Target, the protein component of ribonuclease P from Clostridia: MSESKHPLALGRKYSLGSNRQHQYVYRKGKSFPGRHLVLIYLKGRDLRLGVSASSKVGNAVVRNRIRRYMREDFRHVKNQLKCGRYILLARTSAPEAGHQALTRDLRAVLERAKLFRDS

Starting design, a nanobody (VHH): QVQLQESGGGSVQAGGSLTLSCAASGYTSEVLASGWFRQAPGKENEGVAAIYDLAGMITYADSVKGRFTISRDNAKDTVYLRMNSLKPEDTAIYYCASRRVLGPGSGSKEYWGQGTQVTVSS

In silico complex, binder last:
Amino acid sequence: MSESKHPLALGRKYSLGSNRQHQYVYRKGKSFPGRHLVLIYLKGRDLRLGVSASSKVGNAVVRNRIRRYMREDFRHVKNQLKCGRYILLARTSAPEAGHQALTRDLRAVLERAKLFRDS
Amino acid sequence: QVQLQESGGGSVQAGGSLTLSCAASGYTSEVLASGWFRQAPGKENEGVAAIYDLAGMITYADSVKGRFTISRDNAKDTVYLRMNSLKPEDTAIYYCASRRVLGPGSGSKEYWGQGTQVTVSS
């Protein structure tokens, strides 16, 4: 159920200057921290992903690279996951850890959160 | 365990300015979100401003946009709310909140301050 009583229906994904759905999931979802990323999950009927890397992670080139890694890693497992809305947040250690460490970390947090579907 | 302490509240005439501070103490961990909320007499708690730290996003309630600015000093683990062009309807108890990482496998926890009164007279 949408809680919007707001003119976000004016709508781009950044209405109000920010991603309202991203903010809602960030605020209401359950957090599962890893070593290099944090997963926030909110139960739902759809499967949606947001990724974020703040300025603390690095410059724009670094942030774009880390976001790409997280999107790519998620894409490879999404068909095995429970429905809901997922946010992946890069921690400041992510750039130095590298892609392989992020991949392992994502699988570990998803397993801890019990978000893989049963066969 | 984190304790939050607000300061900087008080009385001011309409059009005036105040800056609120929220200092965190105790065992500190990575911040997921920081925010200010307010409750006026007879009204429900209202979100005023928030920083979503790991996403690098800042949001404001429509009623305060352009007048209030939220910021964070990471070295002092302190969140500020600079309030300009204050109106009588901004009169409320202002609370800070912080959501913190507890560690791998432990999730997060939300901490609240005790509140500070802001009174804006005509």
């Amino acid at each position: 159920m949408s809680e919007s009583k707001h003119p976000l229906a004016l709508g781009r994904k950044y209405s109000l200057g920010s991603n309202r759905q991203h903010q809602y999931v960030y605020r209401k979802g359950k957090s599962f921290p890893g070593r290099h990323l944090v997963l926030i999950y909110l139960k739902g009927r759809d499967l949606r992903l947001g990724v974020s890397a703040s300025s603390k992670v690095g410059n724009a080139v670094v942030r774009n690279r880390i976001r790409r890694y997280m999107r790519e890693d998620f894409r490879h497992v999404k068909n095995q996951l429970k429905c809901g809305r997922y946010i992946l947040l890069a921690r400041t250690s992510a750039p130095e850890a590298g892609h392989q460490a992020l991949t392992r970390d994502l699988r570990a947090v998803l397993e801890r959160a019990k978000l893989f579907r049963d066969s | 365990q984190v304790q939050l302490q607000e300061s900087g509240g008080g009385s001011v005439q309409a059009g005036g300015s105040l800056t609120l501070s929220c200092a965190a103490s105790g065992y500190t961990s990575e911040v997921l979100a920081s925010g200010w909320f307010r409750q006026a007499p007879g009204k429900e708690n209202e979100g005023v401003a928030a920083i979503y730290d790991l996403a690098g996003m800042i949001t404001y309630a429509d009623s305060v946009k352009g007048r209030f600015t939220i910021s964070r000093d990471n070295a002092k683990d302190t969140v500020y709310l600079r309030m300009n062009s204050l109106k009588p309807e901004d009169t409320a108890i202002y609370y800070c909140a912080s959501r913190r990482v507890l560690g791998p496998g432990s999730g997060s926890k939300e901490y609240w301050g005790q509140g500070t009164q802001v009174t804006v007279s005509s």

The site on the target takes in helix residues N19, R20, H22, Q23, Y26, R27, K56 and R112, strand residues S31, P33, V38, S52, L89 and A90, and loop residues G34, A53, S54, R91 and T92. It combines aromatic and aliphatic surface with many basic side chains. Both chains are numbered sequentially, so nanobody positions do not follow a standard antibody scheme. All structures and binding effects described here are computed, and none is measured.

In the starting model, the binder's CDR1 forms a salt bridge from E30 to target R91, while L32 rests on V38 and makes a backbone hydrogen bond to Y26. In CDR2, Y52, A55, M57 and T59 together cover target H22, Q23 and Y26, and L54 lies against V38 and L89 with its own backbone hydrogen bond to Y26. In CDR3, R99 engages target Y26 and R27, V101 sits on P33, and S108 hydrogen bonds to S31. This sequence is the first working design, and each trial is compared with the working design of the moment.

Trial 1 makes the swap S108T in CDR3, and the variant scores level with the working design. Serine hydrogen bonds to target S31, whereas threonine, with its extra methyl, only grazes S31 and P33. Elsewhere, binder E30 gains a hydrogen bond to target T92 and binder L54 loses its backbone bond to Y26. The changes may offset one another, or the S31 bond may be worth little. S108 stays.

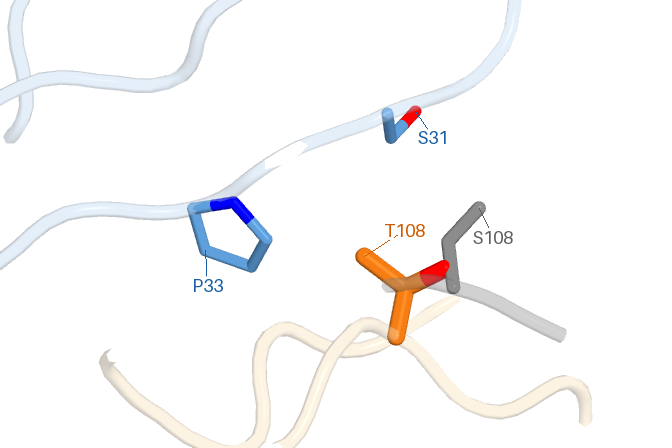
S108T beside target S31 and P33, with the old side chain in gray, the new one in orange and target residues in blue. Dashes in these pictures mark polar contacts in a single prediction; some don't hold up in repeat predictions, and the text doesn't count them.

In trial 2, L32V in CDR1 gives a poorer predicted binder. The backbone hydrogen bond to target Y26 survives, but the shorter side chain leaves V38 and leans on Y26. Binder S108 also loses its bond to S31, while L102 gains a backbone bond to target R91. Valine may lack the reach to fill the space leucine occupies, and L32 is kept.

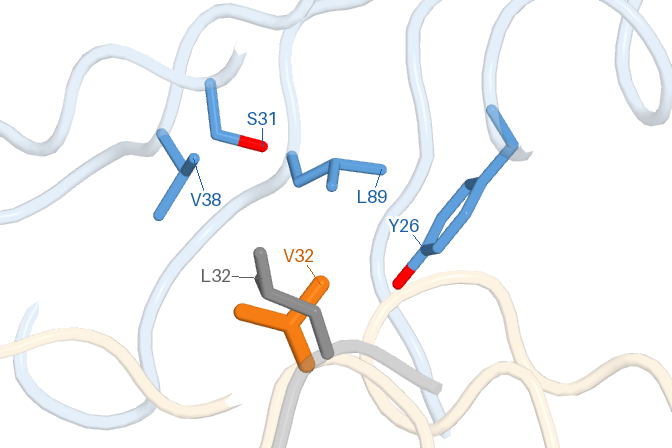
L32V with target Y26, S31, V38 and L89.

Trial 3, R99L in CDR3, scores far below the working design. Arginine lies along target R27 and hydrogen bonds to the backbone of Y26 and R27. With leucine, the binder cannot be placed reliably, so there are no new contacts to read. A plausible explanation is that the long arginine side chain anchors CDR3 through bonds that a short hydrocarbon cannot make. The swap is dropped.

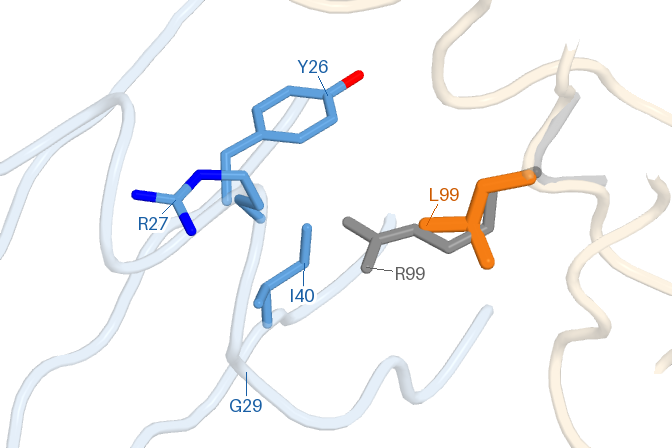
R99L, with the variant laid onto the earlier design's pose, near target Y26, R27, G29 and I40.

Y52K in CDR2, trial 4, makes a much poorer predicted binder. The tyrosine ring rests against target Q23 and Y26, and the lysine variant yields no trustworthy binding geometry. Lysine replaces a broad, rigid surface with a flexible chain and brings positive charge near target R27. Either change could be responsible. Y52 remains.

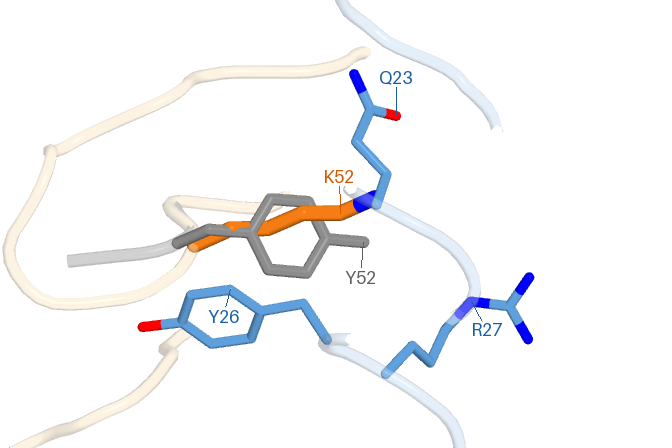
Y52K, with the variant laid onto the earlier design's pose, near target Q23, Y26 and R27.

Trial 5 tests Y52F, and predicted binding is essentially unchanged. Phenylalanine covers target Q23 and Y26 just as tyrosine does. Set beside the lysine result, this suggests that the ring does the work and the hydroxyl is dispensable. With nothing gained, the working design keeps its tyrosine.

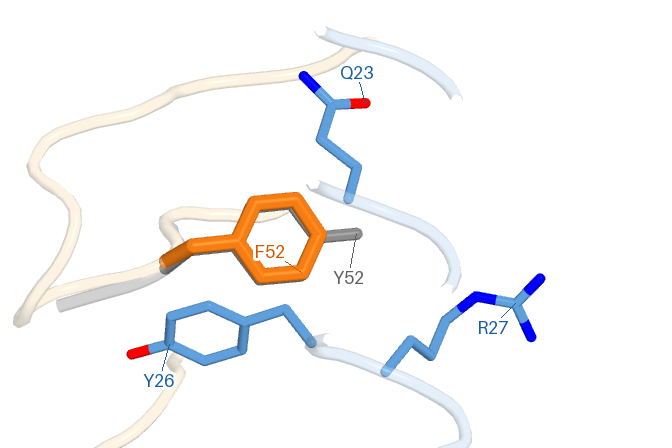
Y52F against target Q23, Y26 and R27.

With R99F in trial 6, the variant scores below the working design. Phenylalanine gives up the arginine's contacts with target Y26 and R27 and merely brushes S31. Binder E30 gains a hydrogen bond to T92 and D53 a salt bridge to target K56, but L54 loses its backbone bond to Y26. The drop is smaller than with leucine, yet both hydrophobic replacements point to a need for hydrogen bond donors at this position. R99 is retained.

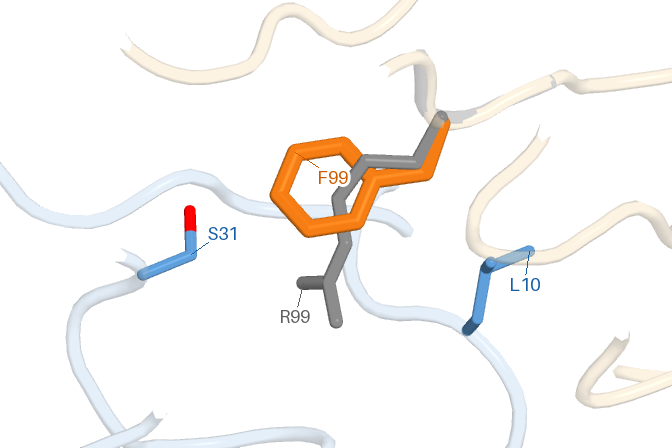
R99F, with the old binder laid onto the new pose, near target L10 and S31.

Trial 7 introduces A55G in CDR2, and the result is a far poorer predicted binder. The alanine methyl sits against target Y26. Without it, the binder shifts on the target, and G55 has only a faint contact with S52. Binder L32 loses its backbone bond to Y26, a loss that accompanies new contacts from M57 to target Y26, E30 to T92 and N74 to S55. The methyl probably helps seat the loop, and glycine may also loosen its backbone. A55 stays.

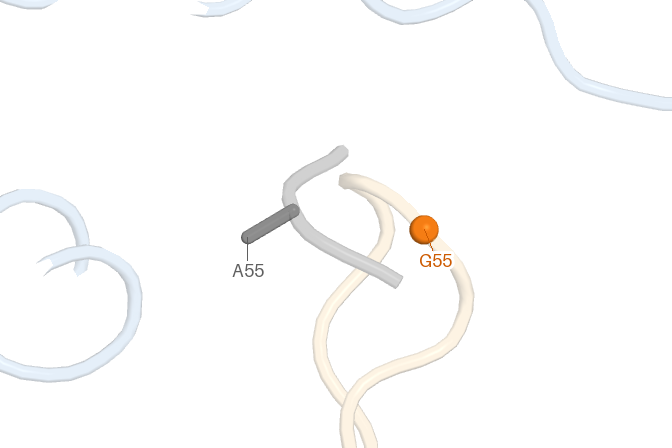
A55G, with the old binder laid onto the new pose and no target residue close enough to be drawn.

L32I, in trial 8, scores below the working design. Like valine, isoleucine preserves the backbone bond to target Y26 and trades the V38 contact for one with Y26. Since it is the same size as leucine, size alone cannot explain both results. Valine and isoleucine both branch next to the backbone, and that shape may fit this spot less well. Leucine is kept.

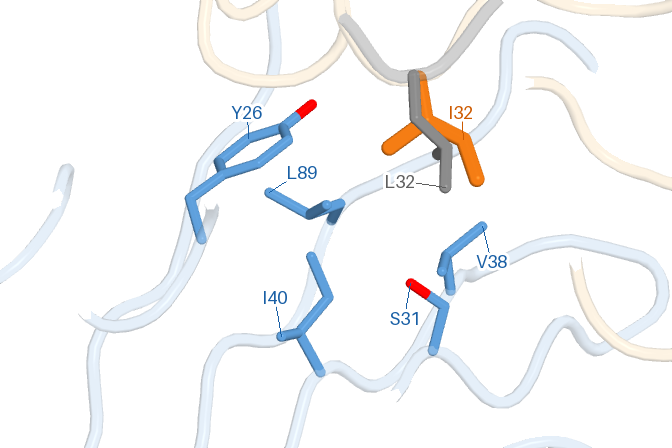
L32I among target Y26, S31, V38, I40 and L89.

In trial 9, T59S in CDR2 gives a better predicted binder. Threonine presses against target Q23, while serine makes only slight contact with it, and binder N74 gains a hydrogen bond to target K56 elsewhere. Removing the methyl may let the binder settle a little differently, though the contacts do not establish the cause. T59S joins the working design.

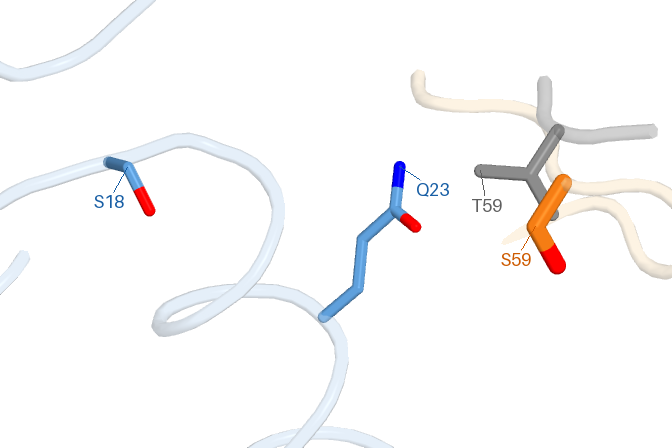
T59S near target S18 and Q23.

Trial 10 adds G105E in CDR3 and scores above the T59S design. Glycine lightly touches target P33 and R112, glutamate holds no stable contact with the target, and binder V101 loses a contact with V38. The contacts therefore do not explain the gain. A negative charge may be favorable at a distance from this basic surface, or a non-glycine residue may restrain the loop. The working design now carries T59S/G105E.

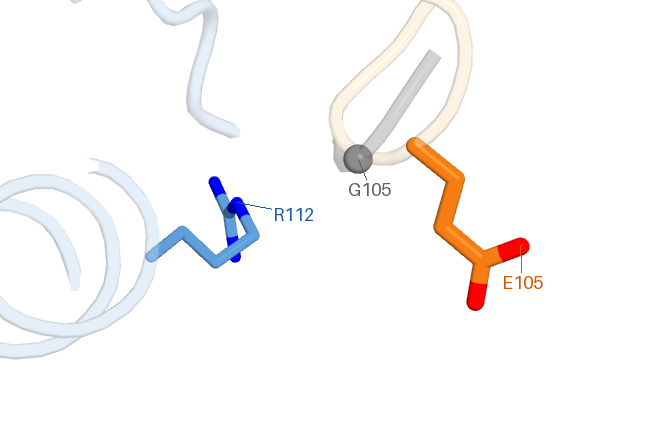
G105E near target R112.

Predicted binding holds steady in trial 11, D53E in CDR2. Aspartate skims target Y26, S54 and K56, and glutamate skims only Y26 and S54. The charge is the same and neither side chain is closely engaged, which may be why the extra length matters so little. D53 is left in place.

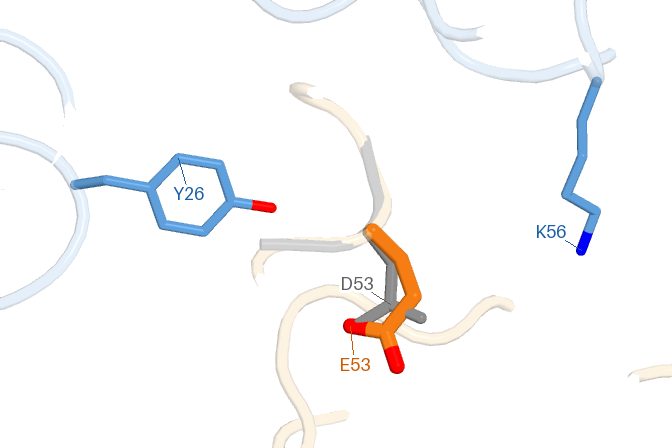
D53E near target Y26 and K56.

Trial 12, G103V in CDR3, produces a poorer predicted binder. Glycine makes a glancing contact with target P33, and valine finds no lasting partner. Two contacts of the working design also disappear: binder P104 against target G34, and the hydrogen bond from E30 to the T92 backbone. Glycine may permit a turn that the branched valine resists, so that the swap displaces its neighbor. G103 stays.

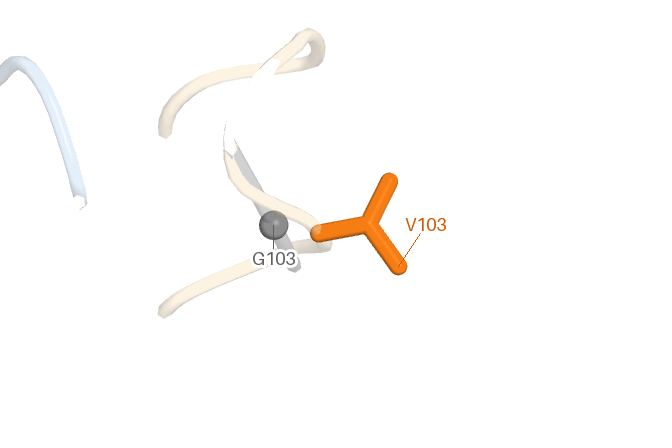
G103V, with no target residue close enough to be drawn.

Trial 13 returns to Y52K, now on the T59S/G105E background, and it scores far below the working design. Once more, removing the ring from target Q23 and Y26 leaves no dependable model of the complex. The two accepted swaps do not appear to relieve the need for it, and Y52 is kept.

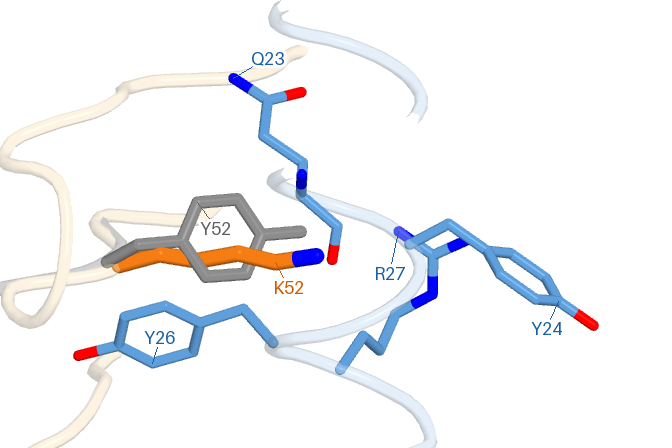
Y52K, with the variant laid onto the earlier design's pose, near target Q23, Y24, Y26 and R27.

P104N in CDR3, trial 14, is a poorer predicted binder. Proline rests on target G34, whereas asparagine lies against R35 and hydrogen bonds to R91. Binder E105 comes into contact with target R112, L32 moves from Y26 to V38, and E30 loses its bond to the T92 backbone. The new contacts apparently do not make up for those lost, or for the rigidity that proline lends the loop. The swap is not carried forward.

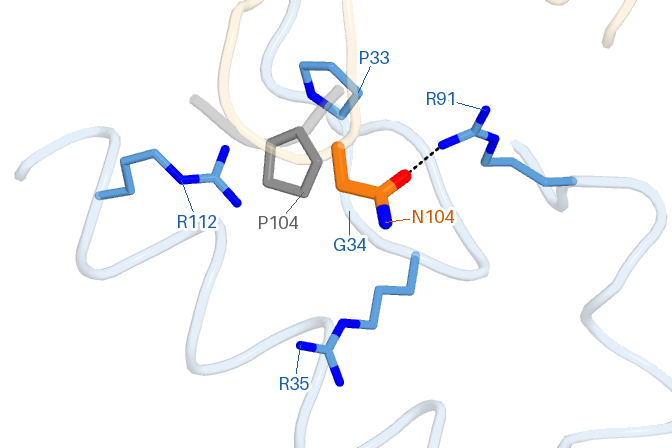
P104N with target P33, G34, R35, R91 and R112.

In trial 15, A55L scores below the working design. Alanine touches only target Y26, while leucine spreads across H22, Q23, Y26 and L89. Its neighbors gain as well: binder Y52 meets R27, and L54 adds contact with Y26 and a backbone bond to target S52. CDR1, however, loses ground, as E30 gives up its close fit against R91 and its bond to the T92 backbone, and L32 no longer lies against Y26. The larger side chain may tilt the binder toward CDR2 at the expense of CDR1. Alanine stays.

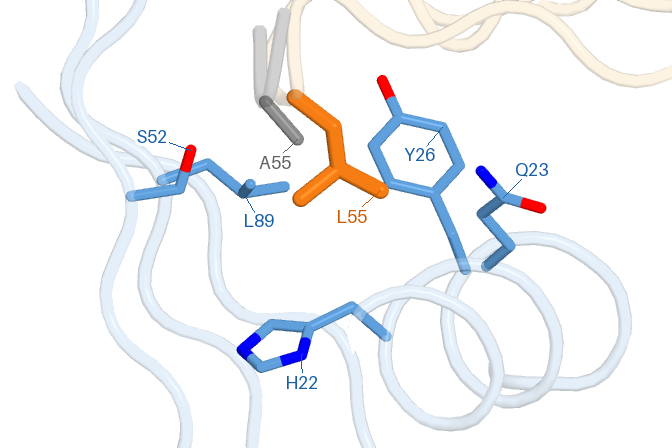
A55L among target H22, Q23, Y26, S52 and L89.

The best design overall is T59S/G105E, a far better predicted binder than the start, with an interface modelled at moderate confidence: QVQLQESGGGSVQAGGSLTLSCAASGYTSEVLASGWFRQAPGKENEGVAAIYDLAGMISYADSVKGRFTISRDNAKDTVYLRMNSLKPEDTAIYYCASRRVLGPESGSKEYWGQGTQVTVSS

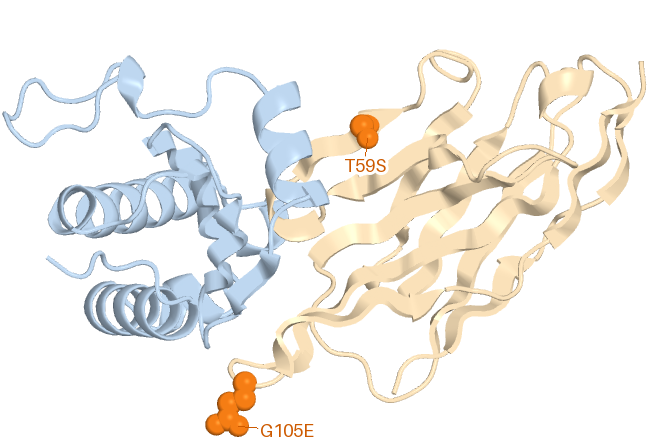
The whole final complex, with the target in pale blue, the binder in pale orange and the side chains changed by T59S/G105E as orange spheres.

The predictions favor a binder built around target Y26. In the final model, binder L32, Y52 and A55 lie against it, L32 and L54 hydrogen bond to it through their backbones, and R99 bonds to its backbone. Position 52 calls for an aromatic ring, either tyrosine or phenylalanine, and position 99 for arginine over the hydrophobic residues tried. Position 55 favors alanine, with glycine seemingly too small and leucine too large, and position 32 favors leucine over valine or isoleucine.

Around this center, binder E30 pairs with target R91 and bonds to the T92 backbone, L54 covers V38 and L89, M57 covers N19, H22 and Q23, and V101 lies on P33 and R91. None of these four is varied, so only the model supports their roles. The same holds for framework K65, whose positive charge sits close to target R20 and may be a liability. At the edges, the predictions favor serine at 59, glutamate at 105 and an intact G103 and P104, and they tolerate threonine at 108 and glutamate at 53. They argue against lysine at 52, hydrophobic replacements at 99, and swaps at 55 or 104 that add local contacts while disturbing those of CDR1.